Scientist: An aspartate on a strand of small ribosomal subunit protein eS1 lies within reach of two loops of our nanobody. This eukaryotic protein is the target, and its sequence is: MAVGKNKRLSKKGKGSRKKQMDPFMRKEWYDIKAPSVFAVRQVGKTLVSRTQGTKIASEALKGRIYEVCLADLQKSENEAYRKIRLKCEEVQGRSCLTNFYGMDLTRDKLCSLVRKWQTIIEAHVDVKTTDGYLLRMFAIGFTKRRDTQVKKTTYAQSSQIREIRAKMVEIMIRDASACDLKELVRKFIPEVIGKEIEKAVSGIFPLGDVHIRKVKILKAPKLDITKFMELHEAGGQAEDVGMPVETPDEPAAPAEPIPGDDPVE

The starting nanobody, a VHH of 118 residues, is: QVQLQESGGGLVQAGGSLRLSCTTSGFTHGFSDVSWFRQAPGEEREFVGRIDVLGDEIRYADSVKGRFTISRDNAKNTFYLQMNSLKTEDTAVYYCAAGYTSDRYDYWGQGTQVTVSS

Folding the sequences together gives this model.
Amino acid sequence: MAVGKNKRLSKKGKGSRKKQMDPFMRKEWYDIKAPSVFAVRQVGKTLVSRTQGTKIASEALKGRIYEVCLADLQKSENEAYRKIRLKCEEVQGRSCLTNFYGMDLTRDKLCSLVRKWQTIIEAHVDVKTTDGYLLRMFAIGFTKRRDTQVKKTTYAQSSQIREIRAKMVEIMIRDASACDLKELVRKFIPEVIGKEIEKAVSGIFPLGDVHIRKVKILKAPKLDITKFMELHEAGGQAEDVGMPVETPDEPAAPAEPIPGDDPVE
Amino acid sequence: QVQLQESGGGLVQAGGSLRLSCTTSGFTHGFSDVSWFRQAPGEEREFVGRIDVLGDEIRYADSVKGRFTISRDNAKNTFYLQMNSLKTEDTAVYYCAAGYTSDRYDYWGQGTQVTVSS
């Protein structure tokens, strides 16, 4: 019976010493849980080697970063343009409890915002939340044609650009320093800060498509287990509702970096 | 809008002391860093010290550690550089600088001259 001898030429070396499929049989699924600020608490599952010997599954899971489309977190048809980064901070039972670790626009969304004949205005700030998170926020806005405008070009003067950027900075710092990270993420989802910037600068030069383009966590405070667990319990006992709400078939989230997310100088 | 103005420079004997002031105006509550730099004629600008307003840390260049002290007066929107045990190599134009992200200094003062005679 020589059938099934898979002497695959690619399988060289010590393949004859292959152990049982122990590594494959020793893996377990863990749930990935989002903070209660998001409508969907179960965002996926991850596979990790079972705790055996000196290898501890919970320690292997801590620090892993998951990038999730906001549409999947909110059961929303219109939020596929934003990616949320979630970092596993704690393991409880078979659940990886995550916290907000950053966000970004998808490359497709960012590319769709960039058009000819307009001025792009960007600003970024470092800000500390009331609970001690140090983060960097990046704002972007685009000059907007007026309803009655006939000209194709919509450019701002350099003095107007500086004034708008100063207002962006002021608003980002004011809004982010006044709340904890949970409340700040709650503002990111409906784009409160972008809308506030848009309104505030309309007298200087009207902008459209104003977004907080990117957020990075620069430094996190020491993990307060009690407050962290409240993040996961505040919306009541989350259950995986499992009901998809993605009626629009938007492009799947690309994972590639946005070309313009480097520090602006 | 945002402006920084240094003052307090002048002529002082070696071993003496001098206090520089950096008065800030405009939207200053959001500064991430306020730093002091100095530049002697023909030399590159040199870091002197930084107050990390967000983290409440103060750091000094090795050449001035133990002799210079940075402080602030929030009521006056003013940052101070107290310079003690001055040496002739401390002679330079001193600048304060600030920004809204760490290690980015978008706003600079015009500078104040410090001259240390032997």
């Amino acid at each position: 019976m020589a059938v099934g001898k898979n002497k695959r030429l690619s399988k060289k070396g010590k393949g004859s010493r292959k152990k049982q499929m122990d590594p494959f049989m020793r893996k377990e699924w863990y749930d990935i849980k989002a903070p209660s600020v998001f409508a969907v608490r179960q965002v996926g599952k991850t596979l990790v080697s079972r705790t055996q010997g000196t290898k501890i599954a919970s320690e292997a899971l801590k620090g892993r970063i998951y990038e999730v489309c906001l549409a999947d977190l909110q059961k929303s048809e219109n939020e596929a343009y934003r990616k949320i980064r979630l970092k596993c901070e704690e393991v409880q039972g078979r659940s990886c409890l995550t916290n907000f670790y950053g966000m970004d626009l998808t490359r497709d969304k960012l590319c769709s915002l960039v058009r000819k004949w307009q001025t792009i205005i960007e600003a970024h700030v470092d800000v500390k939340t009331t609970d001690g998170y140090l983060l960097r926020m990046f704002a972007i806005g685009f000059t907007k044609r007026r309803d009655t405008q006939v000209k194709k070009t919509t450019y701002a003067q350099s003095s107007q650009i500086r004034e708008i950027r100063a207002k962006m900075v002021e608003i980002m710092i004011r809004d982010a320093s006044a709340c904890d990270l949970k409340e700040l993420v709650r503002k990111f989802i409906p784009e409160v800060i972008g809308k506030e910037i848009e309104k505030a600068v309309s007298g200087i030069f009207p902008l459209g498509d104003v977004h907080i383009r990117k957020v990075k966590i620069l430094k996190a405070p020491k993990l307060d287990i009690t407050k962290f667990m409240e993040l996961h319990e505040a919306g009541g006992q989350a259950e995986d509702v499992g009901m998809p709400v993605e009626t629009p078939d938007e492009p799947a989230a690309p994972a590639e970096p946005i070309p313009g997310d480097d520090p602006v100088e | 809008q945002v402006q920084l103005q240094e003052s307090g420079g002048g002529l002082v004997q070696a071993g003496g002391s001098l206090r520089l002031s950096c008065t800030t105006s405009g939207f200053t509550h959001g500064f991430s860093d306020v730093s002091w730099f100095r530049q002697a004629p023909g030399e590159e600008r040199e870091f002197v010290g930084r107050i990390d307003v967000l983290g409440d840390e103060i750091r000094y260049a090795d050449s001035v550690k133990g002799r210079f002290t940075i402080s602030r007066d929030n009521a006056k929107n003013t940052f101070y550089l107290q310079m003690n045990s001055l040496k002739t190599e401390d002679t330079a134009v001193y600048y304060c600088a600030a920004g809204y992200t760490s290690d980015r200094y978008d706003y600079w003062g015009q500078g104040t001259q410090v001259t240390v005679s032997s």

How do they meet?

Colleague: Every structure and every effect on binding described here is computed rather than measured. Numbering runs sequentially along each chain, without an antibody scheme. The aspartate is the target's Asp126, and the binder's CDR2 and CDR3 gather around its strand. CDR1 and CDR3 also reach a target helix carrying Val169, Glu170 and Ile173.

Scientist: With the starting design as the parent sequence, what does L54Y in CDR2 do?

Colleague: It gives a large predicted loss. The binder's Leu54 rests against the target's Asp126 and Leu134 and makes a backbone hydrogen bond to Lys128. With tyrosine, no reliable binding arrangement emerges, perhaps because the rigid ring fits poorly there.

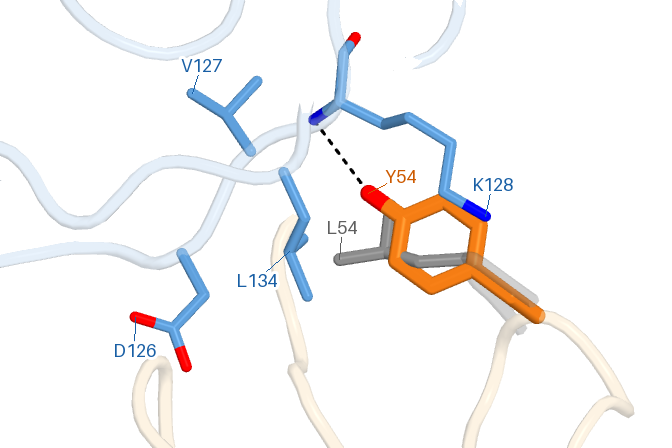
L54Y is shown near target Asp126, Val127, Lys128 and Leu134, with the old side chain gray, the new one orange and target residues blue. These views use one predicted model apiece and draw its polar contacts as dashes; the description keeps to bonds found in a majority of the models.

Scientist: What about Y105D in CDR3?

Colleague: The predicted loss is large. The binder's Tyr105 has no consistent contact with the target, yet the variant cannot be placed with confidence. The contacts don't explain this, though the tyrosine might support the shape of its loop.

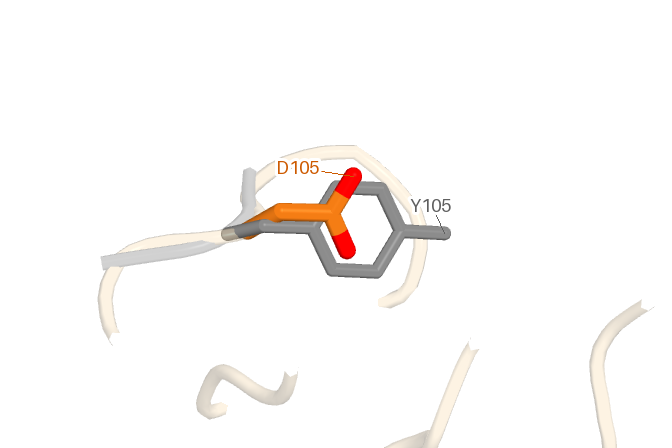
Y105D is laid onto the parent's pose, with no target residue near enough to draw.

Scientist: How does F27M in CDR1 fare?

Colleague: It brings a large predicted loss. The binder's Phe27 lies against Glu170 and Ile173 on the target helix, and methionine leaves the pose uncertain. Both are hydrophobic, so a flexible chain may be a poor substitute for the flat ring.

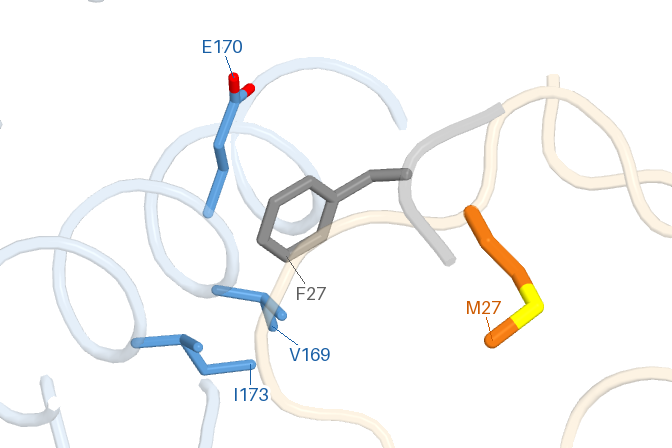
F27M is laid onto the parent's pose beside target Val169, Glu170 and Ile173.

Scientist: And L54F, back in CDR2?

Colleague: Again a large predicted loss. Leucine's fit against target Asp126 and Leu134 gives way to an unsettled complex. Phenylalanine lacks tyrosine's hydroxyl, which suggests that the bulky ring they share is the difficulty.

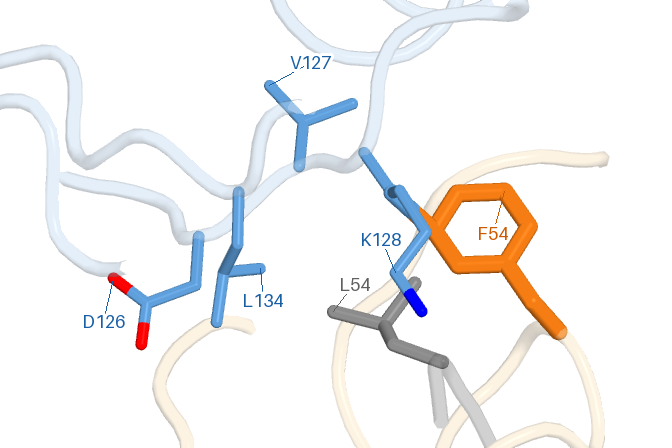
L54F appears with target Asp126, Val127, Lys128 and Leu134.

Scientist: What happens with G30T in CDR1?

Colleague: A large loss is predicted. The binder's Gly30 only grazes target Ile173, and the threonine variant finds no dependable pose. So light a contact explains little. Threonine may crowd the loop or resist a backbone shape that glycine allows.

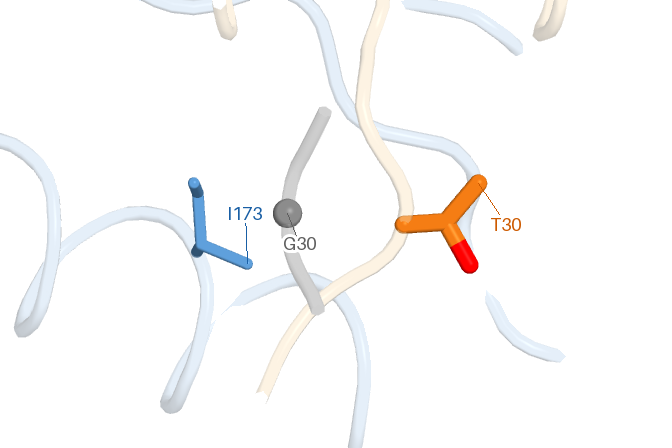
G30T is shown beside target Ile173.

Scientist: Suppose the edit is L54E.

Colleague: That trial ends in a large predicted loss, with no trustworthy placement. In the parent's arrangement, glutamate would bring a negative charge near the target's acidic Asp126 and offer less nonpolar surface to Leu134. Either could plausibly hurt.

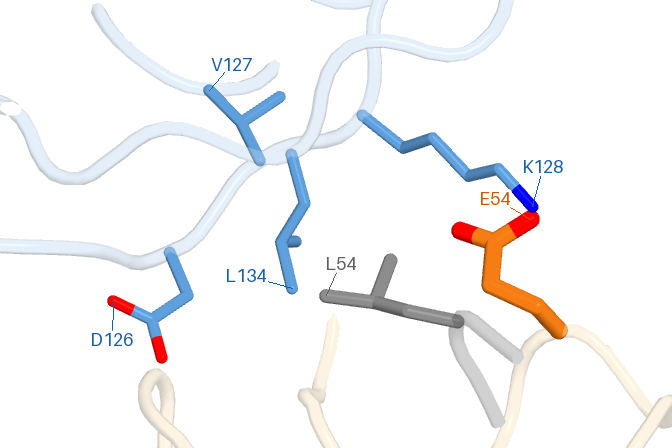
L54E is laid onto the parent's pose near target Asp126, Val127, Lys128 and Leu134.

Scientist: What does Y100R do in CDR3?

Colleague: It causes a large predicted loss. The binder's Tyr100 spans both parts of the site, touching Val125 on the target strand and Val169 and Ile173 on the helix, while its backbone hydrogen-bonds to that of Asp126. Arginine yields no convincing pose, and its charge probably suits this hydrophobic patch badly.

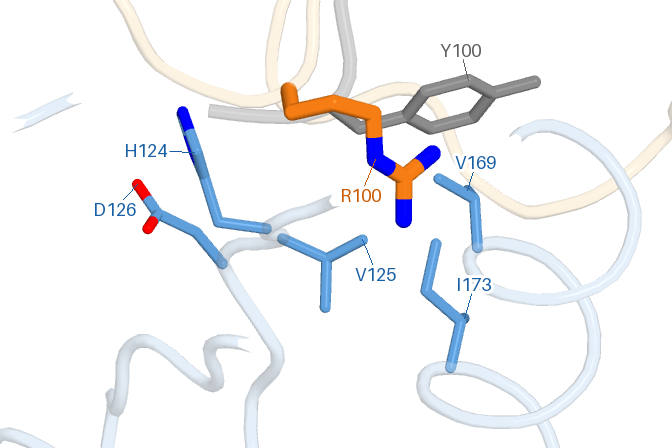
Y100R is laid onto the parent's pose with target His124, Val125, Asp126, Val169 and Ile173.

Scientist: How about F27Y in CDR1?

Colleague: The result is a large predicted loss. Phenylalanine sits against target Glu170 and Ile173, and adding just a hydroxyl puts the whole placement in doubt. There may be no room for it, or no hydrogen-bond partner to repay the loss of its surrounding water.

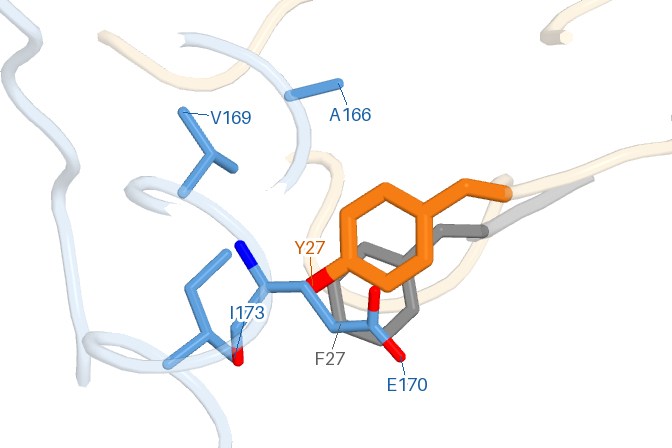
F27Y is laid onto the parent's pose near target Ala166, Val169, Glu170 and Ile173.

Scientist: What comes of L54Q?

Colleague: Predicted binding is about unchanged, and the parent sequence stays. The binder takes a different pose, however. Where leucine met target Asp126, Lys128 and Leu134, Gln54 keeps no lasting contact, so the tie is no evidence that glutamine can do leucine's job.

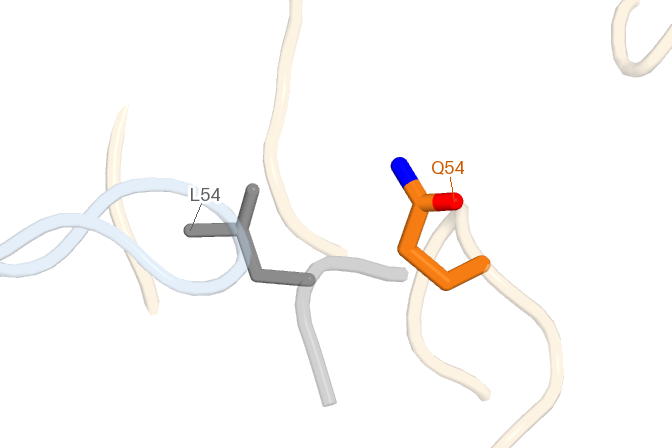
L54Q is shown with the old binder laid onto the new pose and no target residue near enough to draw.

Scientist: And Y100N in CDR3?

Colleague: A large predicted loss follows, and the binder's position becomes uncertain. Asparagine is short and polar, so it probably cannot cover target Val125, Val169 and Ile173 as the tyrosine does.

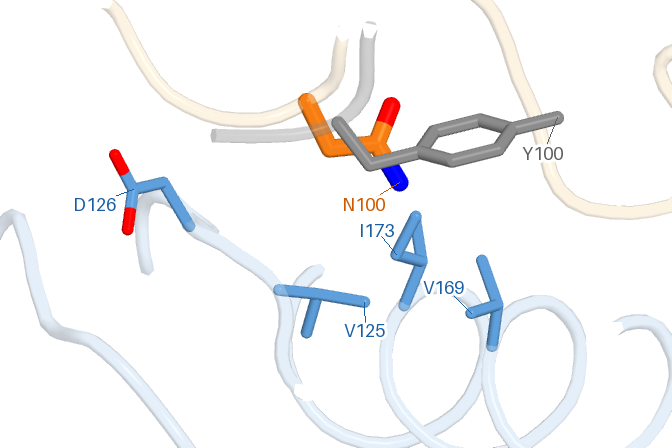
Y100N is laid onto the parent's pose beside target Val125, Asp126, Val169 and Ile173.

Scientist: What about Y100L at the same position?

Colleague: This too is a large predicted loss, without a reliable pose. Leucine matches the nonpolar character of target Val125, Val169 and Ile173, so hydrophobicity alone seems insufficient. Tyrosine's reach and flat face may matter as well.

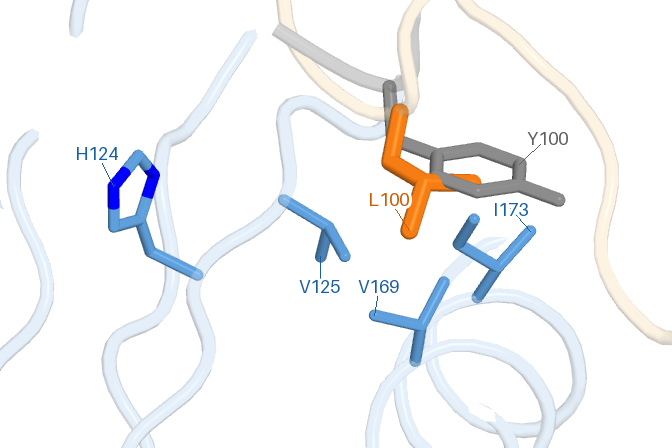
Y100L is laid onto the parent's pose near target His124, Val125, Val169 and Ile173.

Scientist: Further along CDR3, what does R104G do?

Colleague: It produces a large predicted loss. The binder's Arg104 leans on target His124 and hydrogen-bonds to it, whereas the glycine variant has no clear placement. Removing the side chain could both cost that packing and loosen the loop.

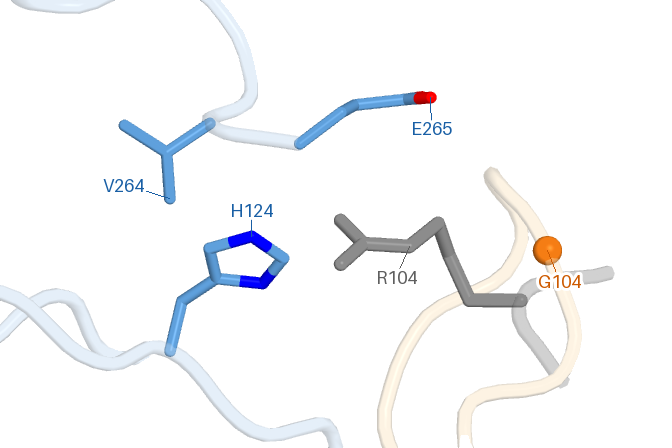
R104G is laid onto the parent's pose with target His124, Val264 and Glu265.

Scientist: How does G55L in CDR2 fare?

Colleague: It gives a predicted gain and joins the parent sequence. The binder's Gly55 only brushes target Lys128, while Leu55 settles against Leu134. That added hydrophobic contact is the likely benefit. The hydrogen bond from binder Arg104 to target His124 disappears, so that bond looks dispensable.

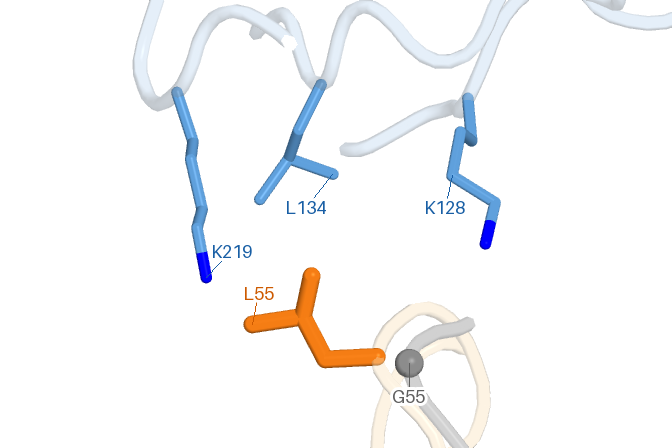
G55L appears with target Lys128, Leu134 and Lys219.

Scientist: On that parent sequence, what about V53L in the same loop?

Colleague: A gain is predicted, and the edit is carried forward. Neither valine nor leucine here holds a contact with the target, but CDR3 changes. The binder's Thr101 trades packing against target Asp126 for hydrogen bonds to Asp126 and Arg136, and its Ser102 gains a hydrogen bond to Asp126. The larger side chain may act indirectly, by adjusting how the loops sit.

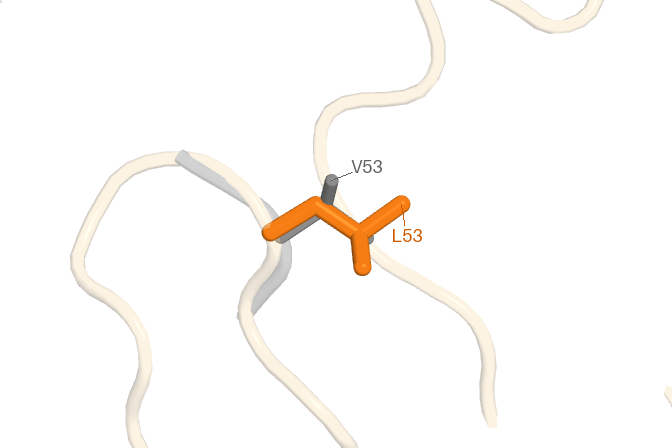
V53L is shown with no target residue near enough to draw.

Scientist: With both edits in place, what does Y100M do?

Colleague: The trial shows a large predicted loss. In the parent, Tyr100 still covers target Val125, Val169 and Ile173 and pairs with the Asp126 backbone, but methionine gives no assured pose. Arginine, asparagine, leucine and methionine could all make that backbone bond in principle, which points to the tyrosine side chain as what holds the loop in place.

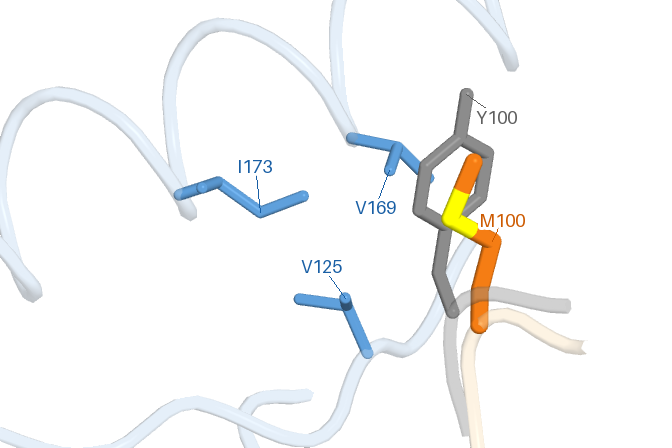
Y100M is shown beside target Val125, Val169 and Ile173.

Scientist: And L54Y, now on this parent sequence?

Colleague: It remains a large predicted loss. The binder's Leu54 now touches target Val127 as well as Asp126 and Leu134, and keeps its backbone bond to Lys128. Tyrosine again leaves the complex unresolved, so the new neighboring leucines apparently do not help accommodate a ring.

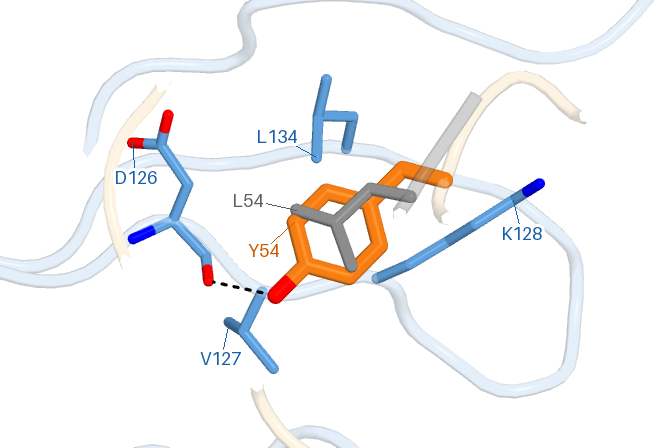
L54Y appears beside target Asp126, Val127, Lys128 and Leu134.

Scientist: What happens with T101S in CDR3?

Colleague: There is a predicted gain, and the edit is kept. The binder's Ser101 preserves threonine's hydrogen bonds to target Asp126 and Arg136 and its contact with Val125, while packing against His124 becomes a hydrogen bond. Dropping the methyl group may let the hydroxyl sit more comfortably among these polar residues.

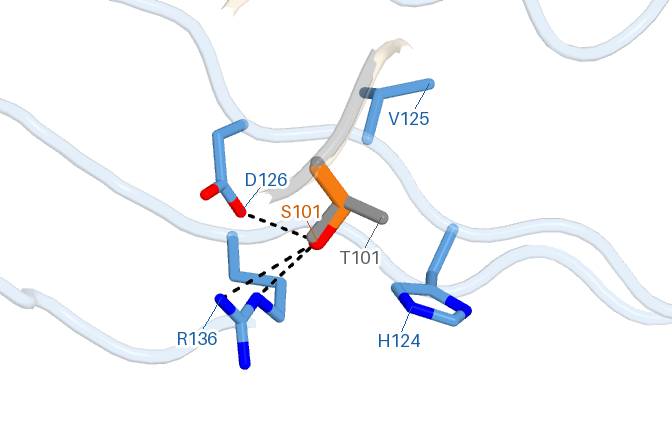
T101S is shown with target His124, Val125, Asp126 and Arg136.

Scientist: Which variant ranks highest overall?

Colleague: The one carrying V53L, G55L and T101S, a large predicted gain over the start, although its modelled interface is only moderately confident. Its sequence is: QVQLQESGGGLVQAGGSLRLSCTTSGFTHGFSDVSWFRQAPGEEREFVGRIDLLLDEIRYADSVKGRFTISRDNAKNTFYLQMNSLKTEDTAVYYCAAGYSSDRYDYWGQGTQVTVSS

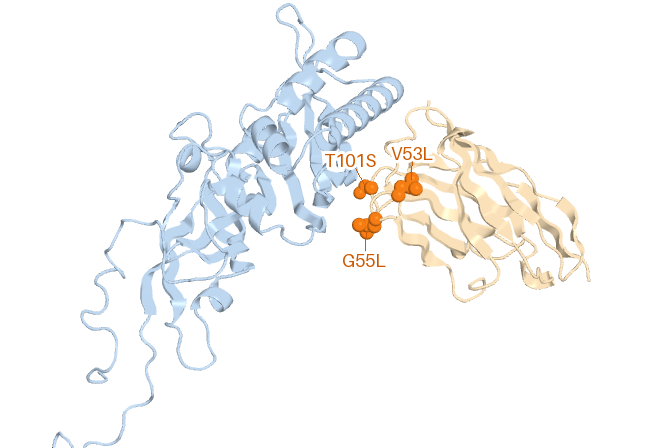
The whole final complex shows the target in pale blue and the binder in pale orange, with side chains that differ from the start as orange spheres.

Scientist: So what does this target want from a binder?

Colleague: The predictions favor aromatic cover for the helix, with binder Phe27 against target Glu170 and Ile173, and binder Tyr100 bridging to Val125 on the strand. In CDR2 they favor leucines at 54 and 55 against target Leu134, with another at 53 that seems to help indirectly.

Around the target's His124, Asp126 and Arg136, they favor small hydrogen-bonding side chains, as in binder Ser101 and Ser102. In the final model, binder Asp103 adds a salt bridge to Arg136 and a hydrogen bond to His124, though no trial tests positions 102 or 103. Binder Arg104 lies against His124.

The predictions argue against a ring or a negative charge at binder position 54, methionine or tyrosine at 27, and every replacement tried at 100. They also favor keeping Arg104, along with Gly30 and Tyr105, two residues that hardly meet the target.